Engineer: The target is a DUF3617 family protein from the OM43 clade: MHKYLVFILFPLVSFAEEITFECKYKSNNDNQPTEMNESIIYDTSKESLIVIRYKEPLQCVKDNWVMNCQGRFENDNEDIQDLITIGRKDINYRQTITLTKKDNSAKTVNQFKGKCRIVESN

The starting binder is a nanobody: QVQLVESGGGLVQAGGSLRLSCAASGRIFNNYFMAWFRQAPGKEREFVAAVDRNGGWAYADSVKGRFTISRDNAKNTVFLQMNSLKPEDTAVYYCAASRFFLIADDPDRYDYWGQGTQVTVSS

Co-folded model of the target and the binder:
Amino acid sequence: MHKYLVFILFPLVSFAEEITFECKYKSNNDNQPTEMNESIIYDTSKESLIVIRYKEPLQCVKDNWVMNCQGRFENDNEDIQDLITIGRKDINYRQTITLTKKDNSAKTVNQFKGKCRIVESN
Amino acid sequence: QVQLVESGGGLVQAGGSLRLSCAASGRIFNNYFMAWFRQAPGKEREFVAAVDRNGGWAYADSVKGRFTISRDNAKNTVFLQMNSLKPEDTAVYYCAASRFFLIADDPDRYDYWGQGTQVTVSS
Repeated sequence: MHKYLVFILFPLVSFAEEITFECKYKSNNDNQPTEMNESIIYDTSKESLIVIRYKEPLQCVKDNWVMNCQGRFENDNEDIQDLITIGRKDINYRQTITLTKKDNSAKTVNQFKGKCRIVESN
Repeated sequence: QVQLVESGGGLVQAGGSLRLSCAASGRIFNNYFMAWFRQAPGKEREFVAAVDRNGGWAYADSVKGRFTISRDNAKNTVFLQMNSLKPEDTAVYYCAASRFFLIADDPDRYDYWGQGTQVTVSS
């Protein structure tokens, strides 16, 4: 496989509406480390990241180094902020989930780290 | 009303296999993350595995490579295939469901629970 396909894929992907990443990552849970694998889909026209965990996509912005995708959600007791960062060159995955209690402003931060790969379209 | 019912537990010798099933009500099953937890006597409930609708998964490191979680959306059923069982796997196994996969291994994130099925692995 030619290395030039990786660089050409970014220009060619500008014609595709979706980029599928398969991401494998670990939580930082000290008691029982948990390994995770999921597919996430970047919509190039909407600049948004579709993650099956949420009913609405995360909104993405790019800088020179990363694509940062962010969403805010809530349940009865907590505000939830999810930030997923994918490296533009190394395709490293980082995620920070911040849970903020509505009544006392207590805050819990959970972090995840891993790598993605771009999955070929069907 | 939401219900989760586990089955498939039993007594098995070390090195053996079991397949647990969890039948779920239709509405709860659609976009929910489904998980297995277990609790041994005198221990806290611990995470085993979780699966989303599209094949995303999470495993505790202690079971990865031996256990496989899967789901059959047509039957509203989640499964746990347990291979290479050890006496340390002896526990009551609980099926659980959550609307969002926030923190897979935190039992406080799961809204619905089954009554459990006993798995006993003898030496």

Where do they meet?

Analyst: Numbering each chain sequentially, the nanobody's CDR2 and nearby framework lie along target residues Gln32 to Asn37. CDR3 reaches the target's Arg53 and Tyr54 in a loop, and its Ile80 and Asn110 on strands. The structures and outcomes here all come from computation, with nothing measured in an assay.

Engineer: Take nanobody phenylalanine 33 to tryptophan and isoleucine 103 to lysine. Phe33 rests on target Arg53, and Ile103 on target Asn110. Does binding get worse or better?

Analyst: Worse, the prediction says. Lys103 hydrogen-bonds to target Asn110 and reaches Phe112, but Trp33 only grazes target Ile52 and Arg53. Looser packing, or a charge beside an aromatic ring, may be the cost.

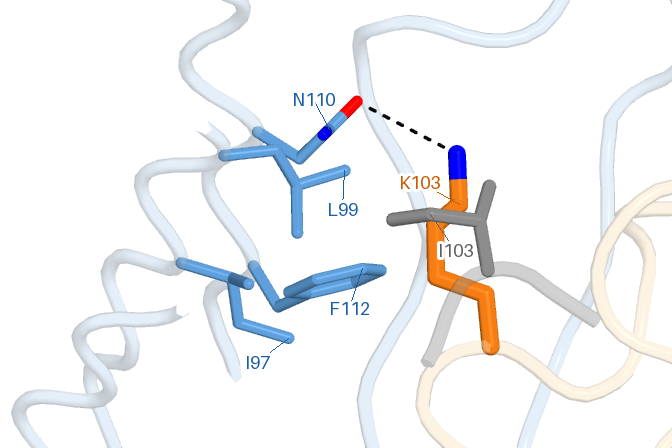
Isoleucine 103 to lysine near target Asn110 and Phe112, with the old side chain gray, the new one orange and target residues blue. The close-ups each come from a single predicted structure, whose polar contacts are dashed; only those that persist from model to model count as bonds in the text.

Engineer: Trp57 lies against target Glu35, Met36 and Asn37, pairing backbones with Asn37, while Phe101 touches target Arg53. Does tryptophan 57 to valine with phenylalanine 101 to isoleucine outperform the starting design?

Analyst: No, it is predicted to underperform badly, with no reliable placement on the target. Smaller, branched side chains may fail to replace the broad rings, though either change could be responsible.

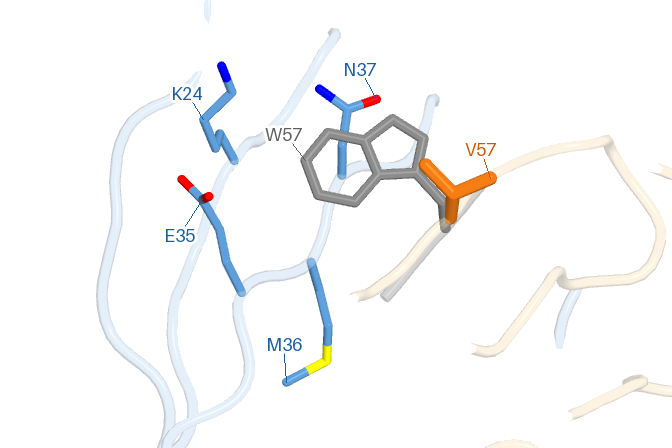
Tryptophan 57 to valine, laid onto the earlier pose, near target Glu35, Met36 and Asn37.

Engineer: Ala58 touches target Met36, and Arg109 forms a salt bridge with target Glu78. Should alanine 58 to lysine and arginine 109 to proline go into affinity maturation?

Analyst: No, they seem to undermine predicted binding severely. The complex is too uncertain to assign contacts, but lysine could crowd the target strand, and proline could distort CDR3.

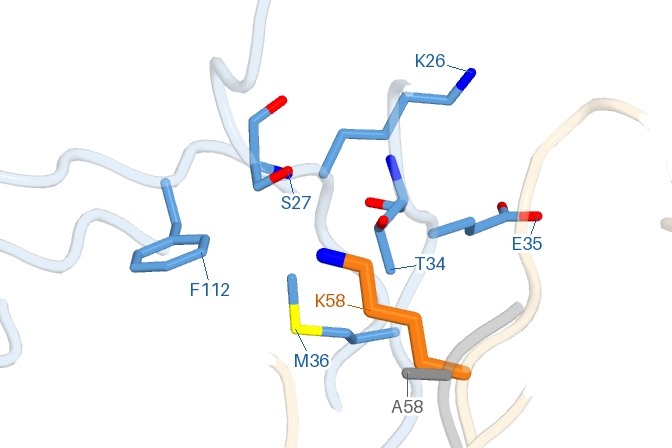
Alanine 58 to lysine, overlaid on the earlier pose, near target Thr34, Met36 and Phe112.

Engineer: Phe33 meets target Arg53, and Tyr59 pairs backbones with target Glu35. Would phenylalanine 33 to tryptophan with tyrosine 59 to threonine leave binding unaffected?

Analyst: No, binding is expected to drop. Both contacts survive and nanobody Ala104 gains target Met36, but nanobody Trp57 loses target Glu35. Trp33 now appears in two poorer variants, which makes it suspect without isolating it.

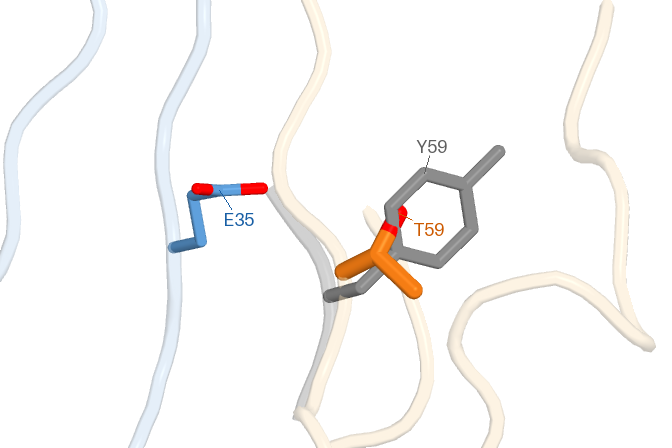
Tyrosine 59 to threonine beside target Glu35.

Engineer: Again starting from Phe33 on target Arg53 and Ile103 on target Asn110, is phenylalanine 33 to aspartate with isoleucine 103 to valine a gain-of-binding variant?

Analyst: No, it loses heavily in predicted binding, and no dependable arrangement emerges. Aspartate can attract arginine, but that may not repay the nonpolar surface both changes remove.

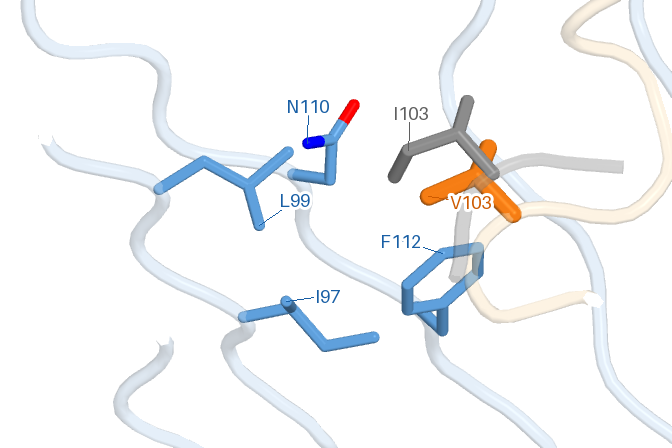
Isoleucine 103 to valine near target Ile97, Leu99, Asn110 and Phe112.

Engineer: Ile103 touches target Asn110, and Asp105 hydrogen-bonds to target Thr34. Is binding worse or better with isoleucine 103 to leucine and aspartate 105 to tyrosine?

Analyst: Better, as modelled, so this becomes the best design so far. Leu103 touches target Asn110 and Phe112. Tyr105 lies against target Ser27, Thr34 and Phe112 and hydrogen-bonds to Asn110. Nanobody Phe100 also gains target Ile80. The added packing probably outweighs a lost salt bridge between nanobody Asp61 and target Lys26, though neither change earns the credit alone.

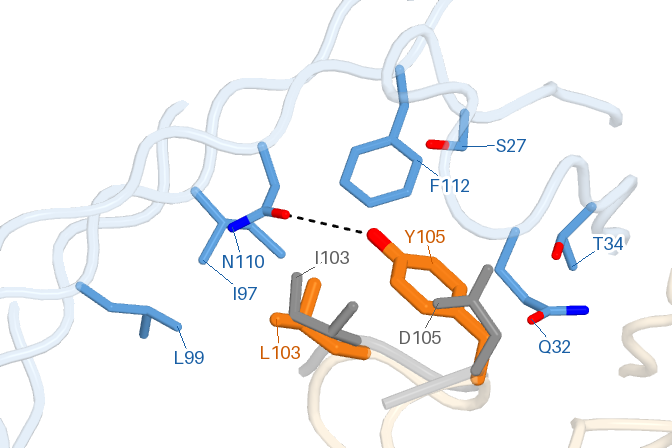
Aspartate 105 to tyrosine and isoleucine 103 to leucine near target Ser27, Thr34, Asn110 and Phe112.

Engineer: On that design, the nanobody's own Arg53 touches target Ile52, and Arg109 pairs with target Glu78. Should arginine 53 to phenylalanine and arginine 109 to tyrosine go forward?

Analyst: They are optional, since predicted binding is about the same, and they are left out. Phe53 still touches target Ile52, and Tyr109 hydrogen-bonds to target Glu78. Neither positive charge appears essential.

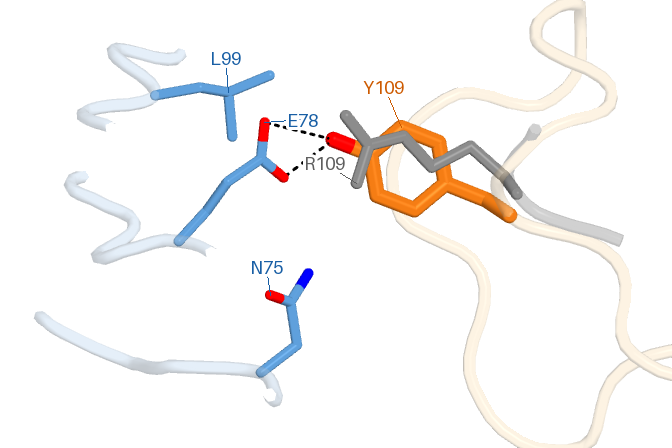
Arginine 109 to tyrosine near target Asn75, Glu78 and Leu99.

Engineer: Gly56 skims target Asn37 and Glu38, while Tyr105 engages target Ser27, Thr34, Asn110 and Phe112. Would glycine 56 to isoleucine with tyrosine 105 to glycine leave binding unaffected?

Analyst: No, computed binding drops sharply, and the nanobody's position becomes uncertain. Removing the ring probably strips away packing, and isoleucine may not suit a backbone shaped around glycine.

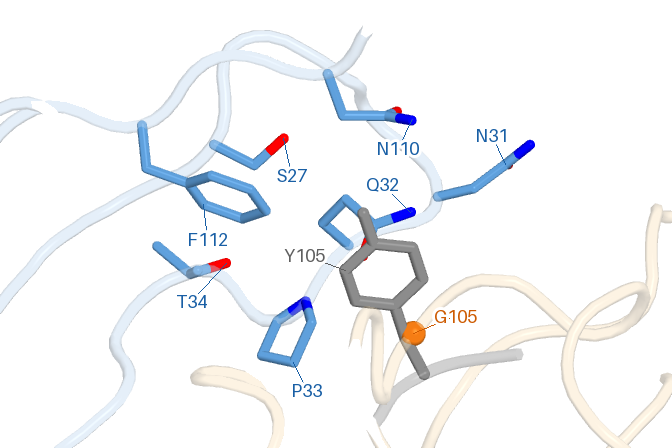
Tyrosine 105 to glycine near target Ser27, Thr34, Asn110 and Phe112.

Engineer: Arg109 still has its salt bridge to target Glu78. Does arginine 109 to phenylalanine alone count as a gain?

Analyst: Yes, it gains predicted binding and joins the best design so far. Phe109 takes over target Ile80 from nanobody Phe100, which now meets target Arg53 and Lys55. Nanobody Phe101 gains a backbone pairing with target Arg53, although nanobody Leu102 loses target Ile97. A nonpolar ring may seat CDR3 better than arginine or tyrosine, which both engage target Glu78.

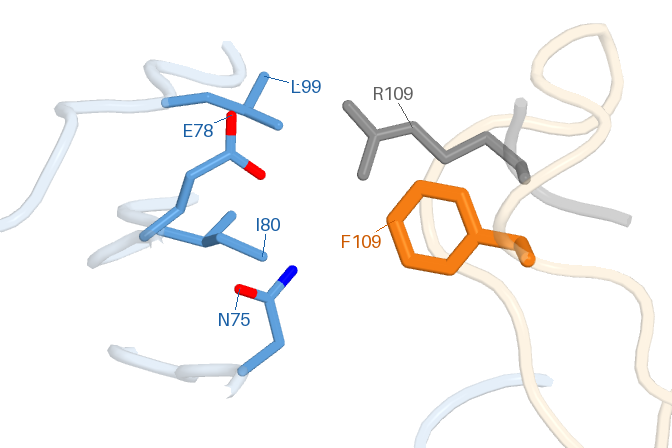
Arginine 109 to phenylalanine near target Glu78, Ile80 and Leu99.

Engineer: Tyr59 pairs backbones with target Glu35. Tyr105 now touches target Thr34 and Phe112 and hydrogen-bonds to Asn110. Does tyrosine 59 to valine with tyrosine 105 to tryptophan outperform the best design so far?

Analyst: No, it underperforms in the prediction. Val59 keeps the backbone bond, and nanobody Lys64 gains a salt bridge to target Glu35. Trp105 spreads over target Ser27, Gln32, Thr34, Asn110 and Phe112, but without the hydrogen bond. Losing that bond, or the ring at 59, may outweigh the wider contact.

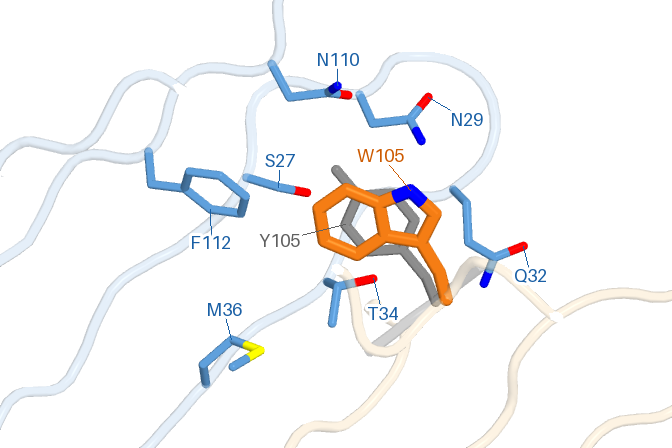
Tyrosine 105 to tryptophan near target Gln32, Thr34, Asn110 and Phe112.

Engineer: Leu102 touches target Tyr54, Phe73 and Ile80, with a backbone hydrogen bond to target Arg53. Leu103 meets target Ile97, Leu99, Asn110 and Phe112. Should leucine 102 to alanine and leucine 103 to phenylalanine enter affinity maturation?

Analyst: No, they greatly undermine modelled binding and leave no trustworthy pose. Alanine may open a gap in this hydrophobic patch, while phenylalanine may overfill the space next to it.

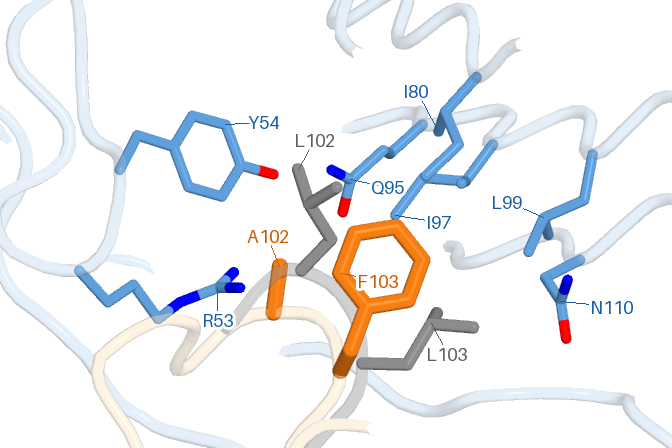
Leucine 102 to alanine and leucine 103 to phenylalanine, laid onto the earlier pose, near target Tyr54, Ile80, Ile97 and Leu99.

Engineer: With Tyr59 on target Glu35 and Leu102 in that same patch, would tyrosine 59 to phenylalanine and leucine 102 to phenylalanine leave binding unaffected?

Analyst: No, binding is predicted to rise, and both changes carry forward. Phe59 keeps the backbone bond. Phe102 retains leucine's contacts and adds target Ile97, and nanobody Asp52 no longer sits close to the like-charged target Glu38. Fuller hydrophobic packing is a plausible reason, but the two changes are not separated.

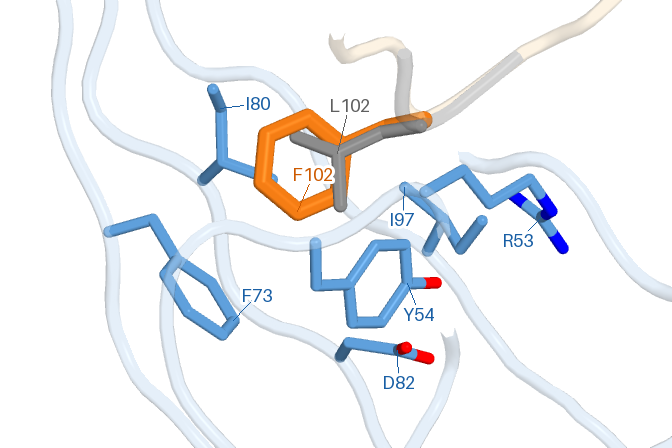
Leucine 102 to phenylalanine near target Tyr54, Phe73, Ile80 and Ile97.

Engineer: Phe100 lies across target Arg53, Tyr54 and Lys55. Is phenylalanine 100 to tryptophan a gain-of-binding variant?

Analyst: No, the computed effect is neutral, so Phe100 stays. Tryptophan meets the same residues, suggesting that one ring already covers the useful surface.

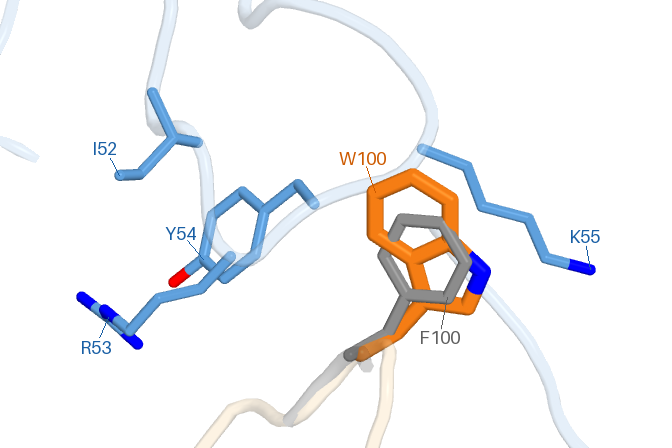
Phenylalanine 100 to tryptophan near target Arg53, Tyr54 and Lys55.

Engineer: Ala58 touches target Met36, while Phe101 holds target Arg53 through packing and backbone hydrogen bonds. Does binding get worse or better with alanine 58 to threonine and phenylalanine 101 to tyrosine?

Analyst: Far worse, by prediction, with no settled pose to explain it. Both changes add a hydroxyl and some bulk, so one or both positions may lack room for them.

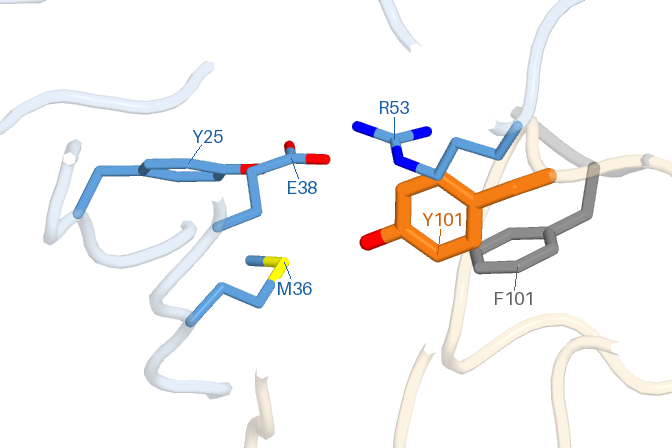
Phenylalanine 101 to tyrosine, overlaid on the earlier pose, near target Tyr25, Met36, Glu38 and Arg53.

Engineer: Phe100 covers target Arg53 to Lys55, and Tyr105 engages target Gln32, Thr34, Asn110 and Phe112. Does phenylalanine 100 to asparagine with tyrosine 105 to tryptophan outperform the best design so far?

Analyst: No, it is expected to underperform by a wide margin. Asn100 finds no lasting contact. Trp105 hydrogen-bonds to target Gln32 instead of Asn110 and reaches target Tyr25, Met36 and Arg53. Nanobody Phe109 gains target Leu99, but nanobody Phe47, Trp57 and Phe101 each lose an interaction. Losing one ring while enlarging another may shift the whole interface.

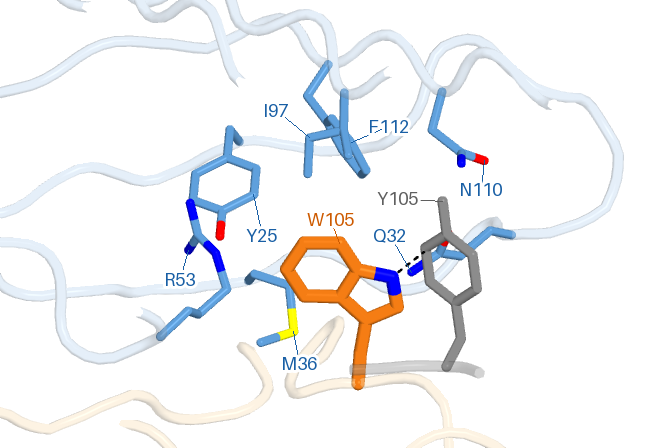
Tyrosine 105 to tryptophan near target Tyr25, Gln32, Met36, Arg53 and Phe112.

Engineer: Phe101 and Phe102 both hydrogen-bond to target Arg53, and Phe102 sits among target Tyr54, Phe73, Ile80 and Ile97. Should phenylalanine 101 to aspartate and phenylalanine 102 to tyrosine go forward?

Analyst: No, predicted binding suffers greatly, and the contacts cannot be read reliably. Aspartate gives up a ring, and tyrosine may push a hydroxyl into nonpolar surroundings.

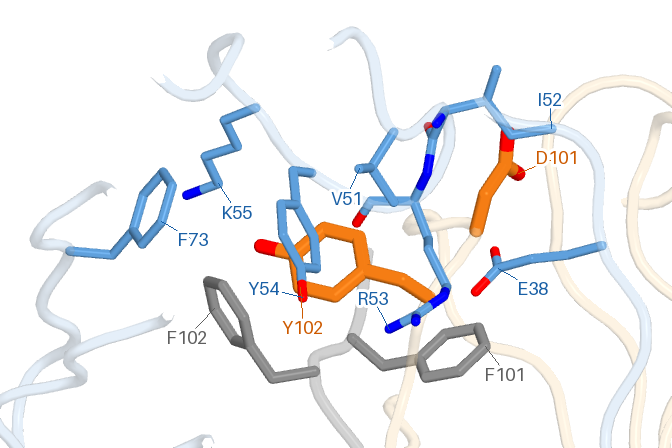
Phenylalanine 102 to tyrosine and phenylalanine 101 to aspartate, laid onto the earlier pose, near target Glu38, Arg53, Tyr54 and Phe73.

Engineer: Gly56 brushes target Asn37 and Glu38, and Leu103 nestles against target Ile97, Leu99, Asn110 and Phe112. Would glycine 56 to aspartate with leucine 103 to proline leave binding unaffected?

Analyst: No, modelled binding falls steeply, with no convincing complex. Aspartate could repel target Glu38, while proline could bend CDR3 and forfeit leucine's packing.

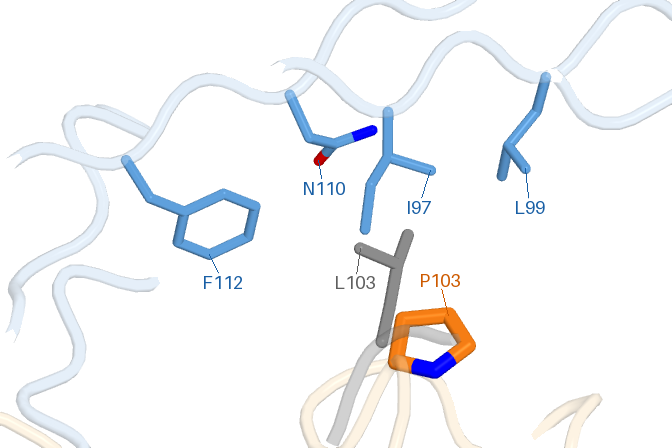
Leucine 103 to proline, overlaid on the earlier pose, near target Ile97, Leu99, Asn110 and Phe112.

Engineer: Nanobody Asn54 makes only glancing contact with target Ile52. Is asparagine 54 to glycine a gain?

Analyst: No, it is predicted to be neutral, and Asn54 stays. Gly54 has no consistent partner, while nanobody Lys64 gains a salt bridge to target Glu35. The asparagine side chain probably contributes little.

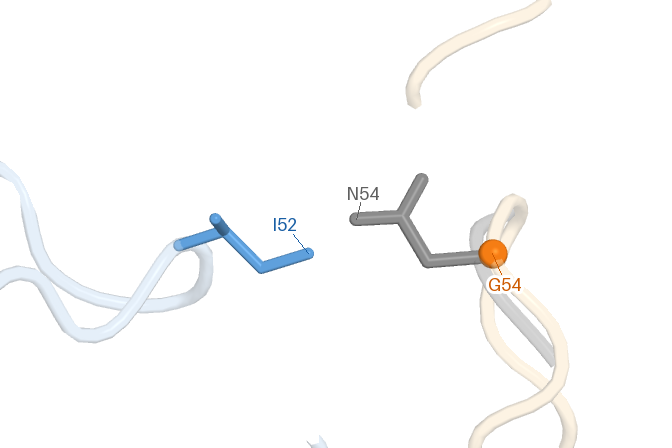
Asparagine 54 to glycine beside target Ile52.

Engineer: Which design is best overall?

Analyst: The one combining tyrosine 59 to phenylalanine, leucine 102 to phenylalanine, isoleucine 103 to leucine, aspartate 105 to tyrosine and arginine 109 to phenylalanine. It is predicted to bind far better than the start, with a confidently modelled interface. Its sequence is: QVQLVESGGGLVQAGGSLRLSCAASGRIFNNYFMAWFRQAPGKEREFVAAVDRNGGWAFADSVKGRFTISRDNAKNTVFLQMNSLKPEDTAVYYCAASRFFFLAYDPDFYDYWGQGTQVTVSS

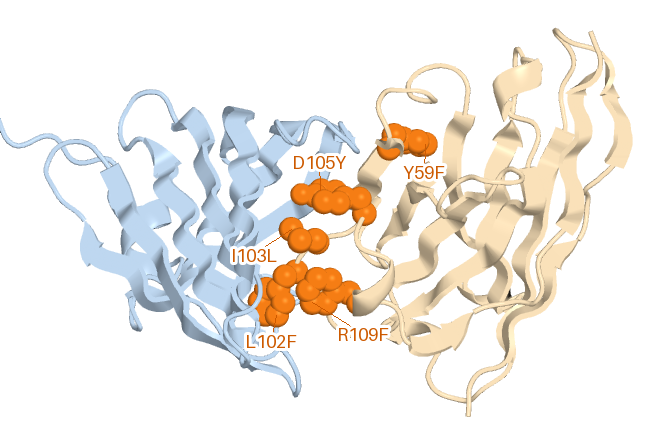
The whole final complex, with the target pale blue, the nanobody pale orange and side chains that differ from the start as orange spheres.

Engineer: What does this target want from a binder?

Analyst: The predictions favor a nonpolar, largely aromatic CDR3. That means a ring at 100 and phenylalanine at 101 against the target's Arg53 loop, phenylalanine at 102 against target Phe73, Ile80 and Ile97, and leucine at 103 beside target Leu99 and Phe112. Tyrosine at 105 combines packing with a hydrogen bond to target Asn110. Phenylalanine is favored over arginine at 109, perhaps indirectly, since it is not among the final design's main contacts.

Elsewhere, nanobody Trp57, Phe59 and Asp61 pair backbones with target Asn37, Glu35 and Pro33. The small Ala58 meets target Met36, Phe47 meets target Thr34, and Phe33 covers target Ile52 and Arg53.

The predictions disfavor variants that shrink these aromatic side chains, enlarge nanobody Gly56 or Ala58, put tryptophan at 33 or 105, or bring charge, hydroxyls or proline into positions 101 to 103. Those cautions all come from paired changes, so the blame on any single residue remains an inference.